# Reshaping a nanobody against an SCP2 domain-containing protein

A helix-borne phenylalanine, with a methionine beside it and a lysine-rich strand nearby, marks this site on an SCP2 domain-containing protein. The binder was a 121-residue nanobody, numbered sequentially along its chain. All structures and outcomes were computed by comparing modelled interfaces, not measured.

Target: MAVSSPKEFMETVLPGKLLPEKLAGLDLTLQFSITGEKGGEWVLIIKDNKAEIKAGTVENPKITLKMKDEDYLKLVNGELSGQKAFMSGKLKFKGDMNTGIKLQKLGII

Starting nanobody: EVQLVESGGGTVQPGGSLRLSCEVSGTGIRILVMGWDRQAPGKQRELVATISSDGITKYADSVKGRFAISRDKDKNTVYLEMNNLKPEDTAVYYCDVNILYILRGEFDSSWGQGTQVTVSS

A model of the two together, with the target as the first chain:
């Protein structure tokens, strides 16, 4: 089902994708910075097989993701791959490759 | 760590031209894409132009036909030729890159400190 805004994805869709069995081995804090009229700031915290998504910012996140709202919607709706987005400059990302792969498998990027 | 140094900004009248330059350096990096963003006062940073490692260029609609991005692979330098400048183009222009640090397997998006472009009559 296609989402119509980053807020809808972060707050209503993404929590249903982060089932405890899929979080094993993940320990991270990810800052989302989505620009544009439908953008915003969200923090995803995964620890102890639990996930929490909050609006806001955190100091010194180890993993950051920045995209324009329109591009982020294409990414989460499956119309743009994370790899293509990064290679074209539409996705700004700081993080190790293994974490990037895990986030992609979770449908976050 | 990657270093980016922008230059070439300044003040011009509407219809004028400027050429921005950015030198990118770093040990053990693979540059995947280079580009320019800009941020006008009170506005969010926006993507202006990109050039891939294969030479494919892309532009924001607001600058198509007026701006041209190019690169010199020998020096890891990216340029932005800005022609027919308008007051709306006034902003701080940032050179940015998406890279891979090869040995540590880490992706990074970095940008410079920016160079001011002012278009006023």
């Amino acid at each position: 089902m296609a989402v119509s805004s980053p807020k809808e994805f972060m707050e209503t869709v993404l929590p249903g994708k982060l089932l405890p069995e899929k979080l094993a081995g993940l320990d991270l804090t990810l800052q989302f910075s989505i620009t544009g009229e439908k953008g915003g700031e969200w923090v995803l915290i995964i620890k102890d097989n639990k996930a929490e998504i909050k609006a806001g910012t955190v100091e010194n996140p180890k993993i950051t993701l920045k995209m324009k709202d329109e591009d982020y919607l294409k990414l989460v709706n499956g119309e743009l791959s994370g790899q293509k987005a990064f290679m074209s400059g539409k996705l700004k990302f700081k993080g190790d490759m293994n974490t990037g792969i895990k986030l992609q498998k979770l449908g976050i990027i | 760590e990657v270093q980016l140094v922008e230059s070439g900004g300044g003040t011009v009248q509407p219809g004028g031209s400027l050429r921005l330059s950015c030198e990118v350096s770093g040990t053990g990096i693979r540059i995947l894409v280079m580009g320019w963003d800009r941020q006008a006062p009170g506005k969010q940073r926006e993507l202006v132009a990109t050039i891939s490692s294969d030479g494919i260029t892309k532009y924001a609609d607001s600058v198509k036909g007026r701006f041209a991005i190019s690169r010199d692979k020998d020096k890891n330098t990216v340029y932005l030729e800005m022609n027919n400048l308008k007051p709306e183009d006034t902003a701080v222009y940032y050179c940015d890159v998406n890279i891979l640090y090869i040995l540590r397997g880490e992706f990074d998006s970095s940008w410079g400190q920016g160079t001011q472009v002012t278009v006023s009559s």

At the start, the binder's CDR1 loop rested on the target's helical Phe86, Met87 and Ser88, while CDR3 ran along the strand from Lys92 to Gly95. Every change below was made in the binder.

## Trial 1: Leu32Phe and Ile99Val

In CDR1, Leu32 packed against the target's Phe86 and Met87; in CDR3, Ile99 only grazed Phe86. Predicted binding was stronger, and both changes were kept. The contacts were unchanged. An aromatic ring may cover this hydrophobic patch better, but neither change was tested alone.

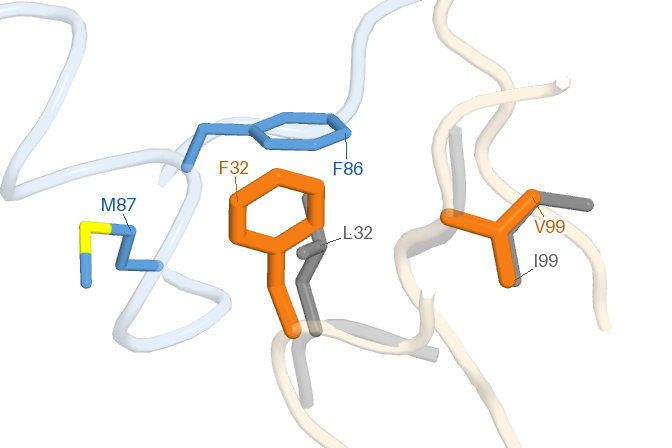
Leu32Phe and Ile99Val near Phe86 and Met87, with old side chains gray, new ones orange and target residues blue. The close-ups each come from a single predicted structure, whose polar contacts are dashed; only those that persist from model to model count as bonds in the text.

## Trial 2: Asp96Val and Glu106Asp

Within CDR3, Asp96 formed a salt bridge with the target's Lys92, and Glu106 brushed the target's Gly95 and Asp96. The calculation strongly disfavored the pair, and no reliable pose emerged. Valine offers lysine neither a charge nor a broad surface, which may have mattered.

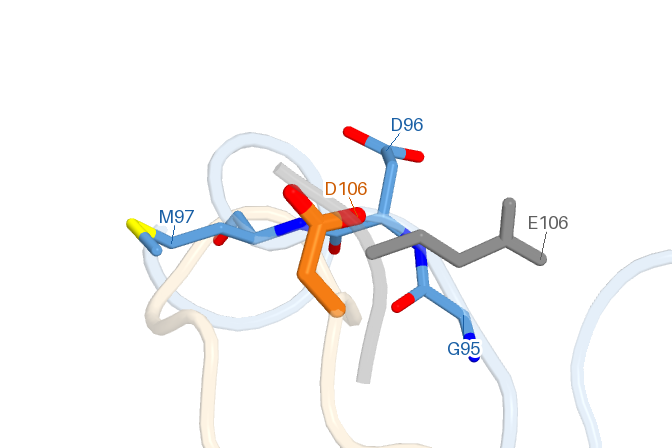
Glu106Asp, overlaid on the earlier pose, near the target's Gly95, Asp96 and Met97.

## Trial 3: Gly105Tyr and Asp108Tyr

Gly105 shared a backbone hydrogen bond with the target's Met97, and Asp108 paired with Lys94. The variant was far less likely to bind, by the model. Tyr105 kept the bond and added packing on Met97, while Tyr108 lay against Lys94 without a salt bridge. Lost charge pairing or added bulk could have been responsible.

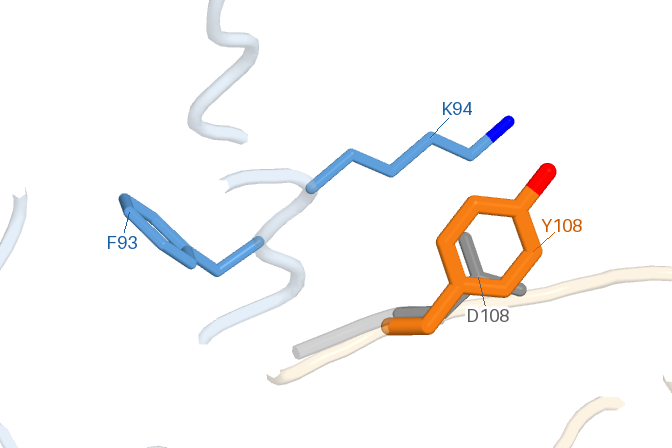
Asp108Tyr beside the target's Phe93 and Lys94.

## Trial 4: Phe107Leu

Phe107 in CDR3 nestled among the target's Phe86, Phe93 and Met97, its backbone bonded to Gly95. The calculation favored leucine, which was carried forward. Leu107 preserved these contacts, and the neighboring Glu106 now packed on Gly95. A smaller hydrophobic side chain may have let the loop settle closer.

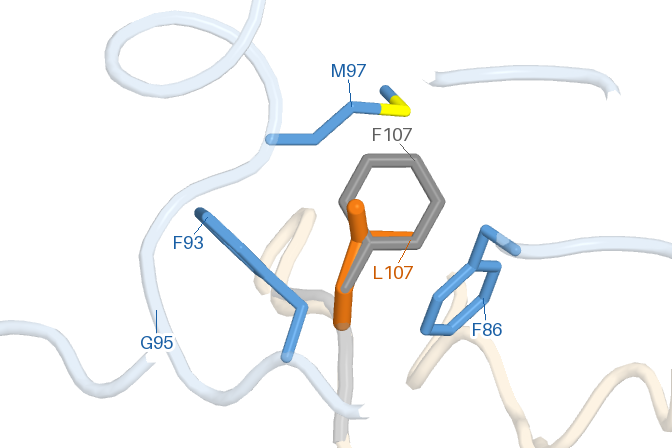
Phe107Leu among the target's Phe86, Phe93, Gly95 and Met97.

## Trial 5: Phe32Leu and Val99Thr

Phe32 covered the target's Phe86 and Met87, with Val99 at the fringe of Phe86. Predicted binding weakened, so the best design so far stood. The contacts stayed the same and do not explain the decline; either the missing ring or threonine's polarity might have contributed.

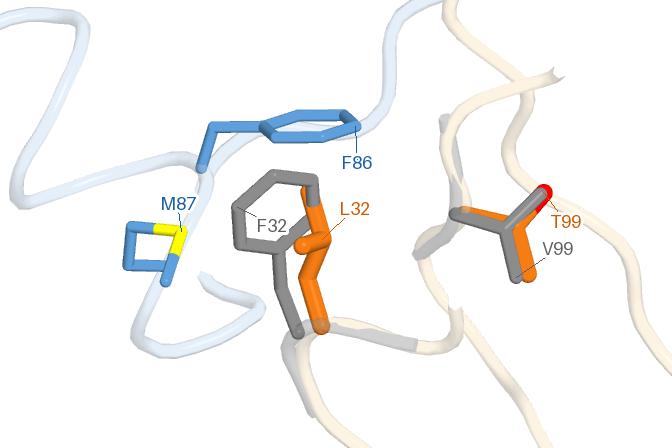
Phe32Leu and Val99Thr near the target's Phe86 and Met87.

## Trial 6: Arg30Ile and Phe32Leu

Arg30 in CDR1 had no lasting contact with the target, whereas Phe32 lay on Phe86 and Met87. This variant was much less likely to bind, by the model, and had no dependable pose. Since earlier designs had docked with Leu32, suspicion falls on Ile30 or the combination, perhaps through altered loop shape.

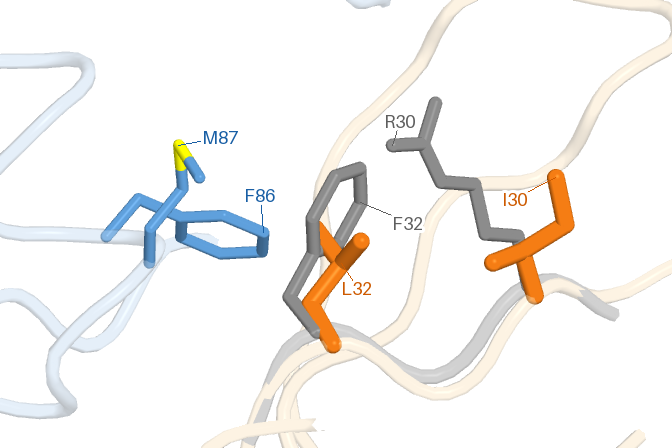
Arg30Ile and Phe32Leu, overlaid on the earlier pose, near the target's Phe86 and Met87.

## Trial 7: Asp96Phe and Gly105Lys

The binder's Asp96 was salt-bridged to the target's Lys92, and Gly105 met Met97 through its backbone. Predicted binding grew stronger, making this the best design so far. Phe96 packed on Gly89 and Lys92, while the binder's framework Asp37 took over the salt bridge. Lys105 retained the backbone bond and added packing on Met97. Both changes plausibly exploited the hydrocarbon stretch of a lysine side chain, though their shares of the gain are unknown.

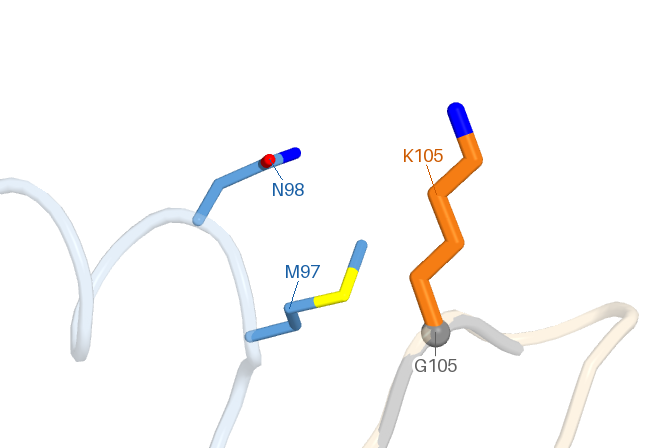
Gly105Lys beside the target's Met97 and Asn98.

## Trial 8: Asn98Asp

Asn98 in CDR3 hydrogen-bonded to the backbone of the target's Phe86 and Leu91 and packed on Phe86. Aspartate was disfavored by the calculation. The packing survived, but those hydrogen bonds vanished, probably because a carboxylate cannot donate to backbone carbonyls as an amide can. The binder's Glu106 gained a salt bridge to Lys94, while Ser109 lost its backbone bond to that residue.

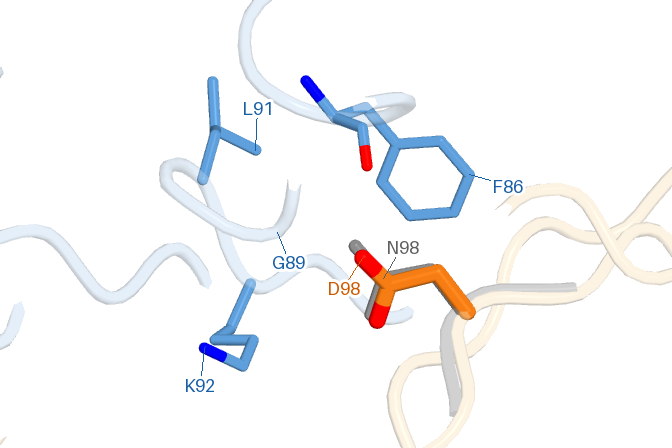
Asn98Asp near the target's Phe86, Gly89, Leu91 and Lys92.

## Trial 9: Ser109Thr

Ser109 in CDR3 lay against the target's Lys92 and hydrogen-bonded to Phe93 and Lys94. Predicted binding was essentially unchanged, and serine stayed. Threonine reproduced every contact, suggesting that the shared hydroxyl and backbone did the work.

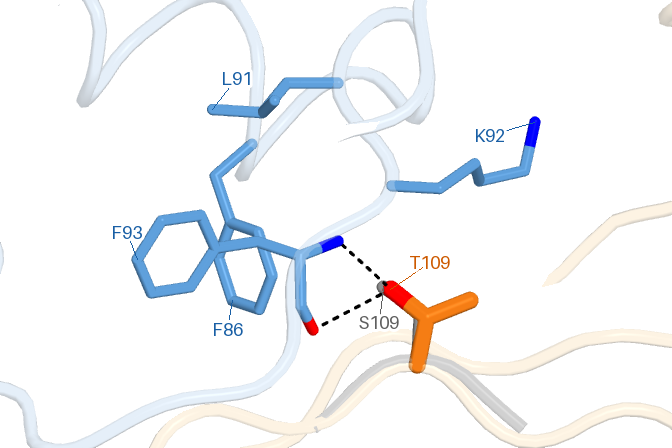
Ser109Thr near the target's Phe86, Leu91, Lys92 and Phe93.

## Trial 10: Asn98Tyr and Leu100Tyr

Asn98 bonded to the target's backbone at Phe86 and Leu91, and Leu100, also in CDR3, rested on Met97. With both tyrosines, predicted binding was far weaker and the pose uncertain. Losing the amide and introducing bulky rings were both plausible causes.

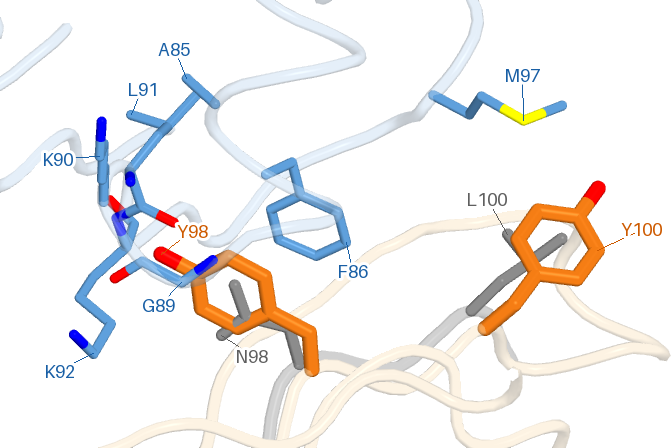
Asn98Tyr and Leu100Tyr, overlaid on the earlier pose, near target residues including Phe86, Leu91 and Met97.

## Trial 11: Phe32Val and Val33Gly

These CDR1 neighbors covered the target's helix, Phe32 on Phe86 and Met87, Val33 on Met87 and Ser88. The variant was less likely to bind, by the model. Val32 kept its partners, but Gly33 scarcely reached Met87. The binder's Leu47 and Thr50 found new contacts with Lys90 and Ser88, respectively, which apparently did not make up for the reduced hydrophobic cover.

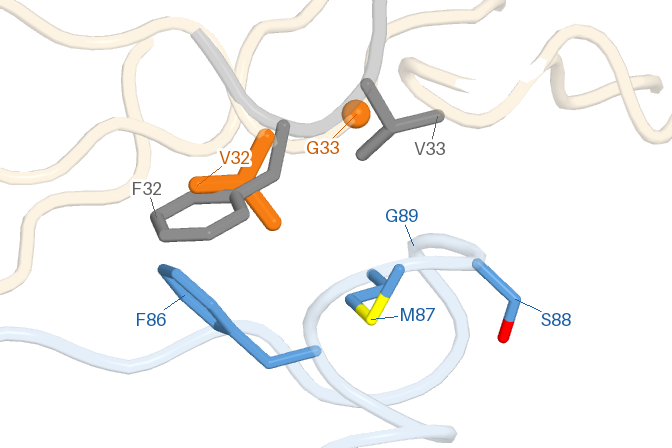
Phe32Val and Val33Gly beside the target's Phe86, Met87, Ser88 and Gly89.

## Trial 12: Glu106Tyr and Asp108Asn

Glu106 skimmed the target's Gly95, Asp96 and Met97, while Asp108 formed a salt bridge with Lys94. The calculation showed no clear preference, and neither change was kept. Tyr106 packed along Lys94, Gly95 and Asp96; Asn108 touched Lys94 without charge pairing; and Ser109 lost its bond to Lys94. New packing may have offset the losses, or the salt bridge may have mattered little.

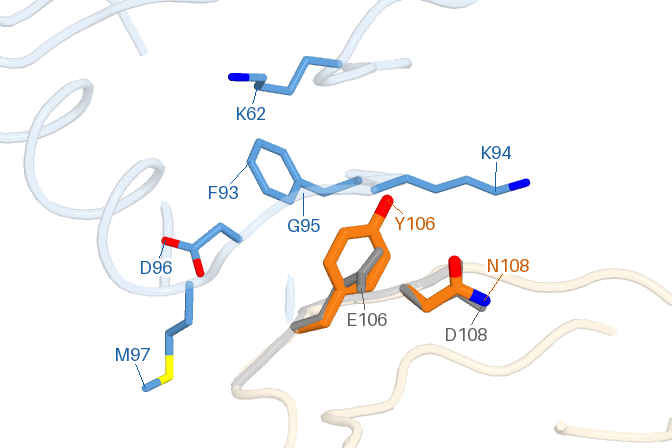
Glu106Tyr and Asp108Asn near target residues including Lys94, Gly95 and Asp96.

## Trial 13: Asn98Phe

The amide of Asn98 linked the binder to the backbone of the target's Phe86 and Leu91. Phenylalanine was heavily disfavored by the calculation, with no trustworthy pose. Together with the aspartate and tyrosine variants, this suggested a need for a compact hydrogen-bond donor.

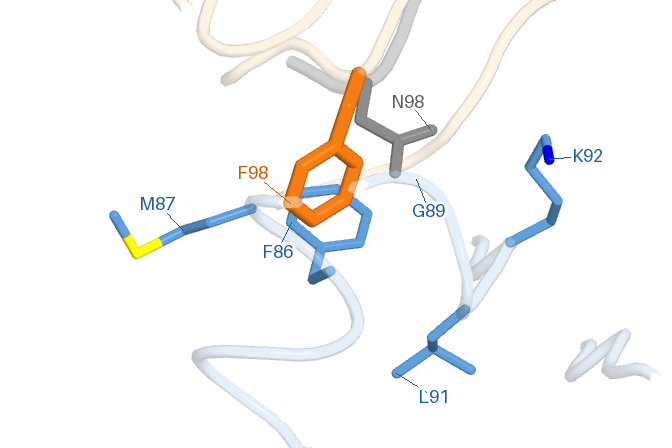
Asn98Phe, overlaid on the earlier pose, near the target's Phe86, Met87, Gly89, Leu91 and Lys92.

## Trial 14: Phe96Leu

The binder's Phe96 lay against the target's Gly89 and Lys92. Predicted binding fell sharply. Leu96 made no persistent target contact and Ser109 lost its bond to Lys94, although the binder's Thr50 gained one to the backbone of Ser88. Leucine presumably lacked the ring's reach and flat face.

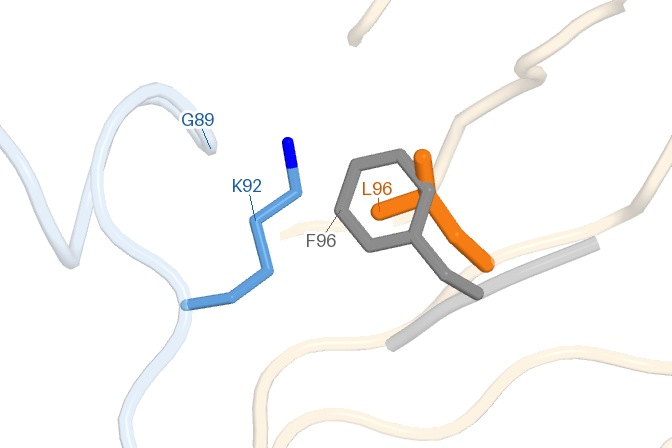
Phe96Leu beside the target's Gly89 and Lys92.

## Trial 15: Leu107Gln

Leu107 sat among the target's Phe86, Phe93 and Met97, with a backbone bond to Gly95. By the model, glutamine made the nanobody far less likely to bind, and its placement was unresolved. Burying a polar amide among these nonpolar side chains was probably costly.

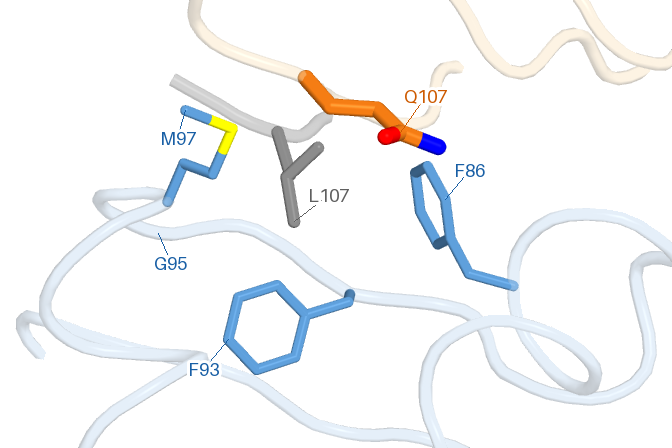
Leu107Gln, overlaid on the earlier pose, among the target's Phe86, Phe93, Gly95 and Met97.

## Trial 16: Val33Ile and Phe96Leu

Val33 touched the target's Met87 and Ser88, and Phe96 touched Gly89 and Lys92. The calculation strongly disfavored the pair and gave no convincing pose. Phe96Leu alone had already caused a large predicted loss, so little could be inferred about Ile33.

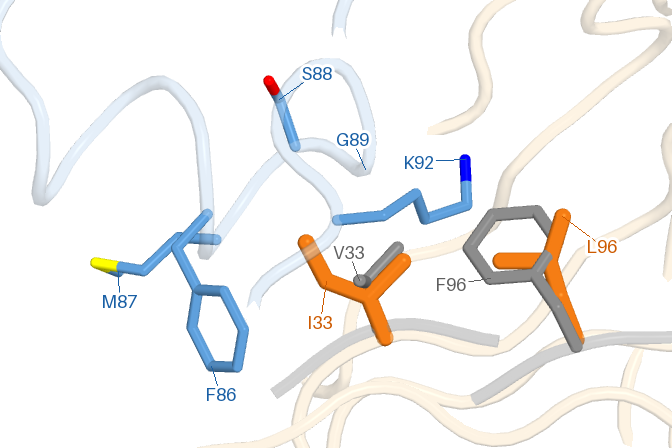
Val33Ile and Phe96Leu, overlaid on the earlier pose, near the target's Phe86, Met87, Ser88, Gly89 and Lys92.

## The final design

The best design overall came from trial 7 and carried Leu32Phe, Asp96Phe, Ile99Val, Gly105Lys and Phe107Leu. Its interface was confidently modelled, and predicted binding was far stronger than at the start.

Final nanobody: EVQLVESGGGTVQPGGSLRLSCEVSGTGIRIFVMGWDRQAPGKQRELVATISSDGITKYADSVKGRFAISRDKDKNTVYLEMNNLKPEDTAVYYCFVNVLYILRKELDSSWGQGTQVTVSS

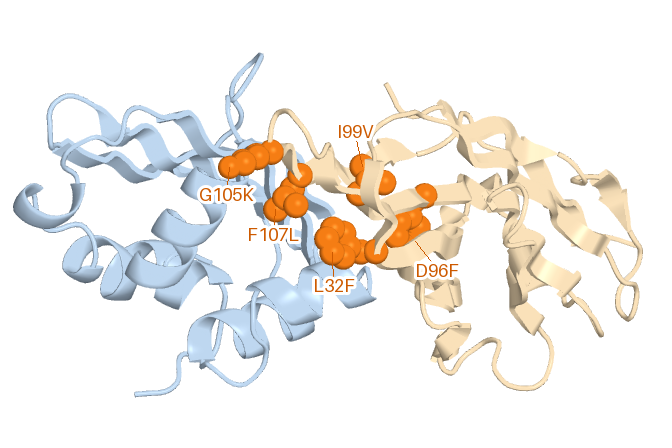
The final complex, with the target pale blue, the binder pale orange and the changed side chains as orange spheres.

## What this target wants

The predictions favor hydrophobic cover for the target's Phe86, Met87, Phe93 and Met97. On the binder, leucine suited position 107 best, while Phe32, Val33 and Leu100 completed the cover, though their individual contributions were not isolated.

They also favor asparagine at binder position 98, bonding to the target's backbone, and an aromatic ring at 96 against Gly89 and Lys92, with Asp37 nearby to pair with that lysine. Backbone bonds from binder positions 105, 107 and 109 held CDR3 along the target, and serine or threonine served equally at 109.

The changes to avoid, by these predictions, are a charged or aromatic residue at 98, leucine at 96 and a polar side chain at 107. Trimming positions 32 and 33 together, or placing tyrosines at both 105 and 108, was also disfavored.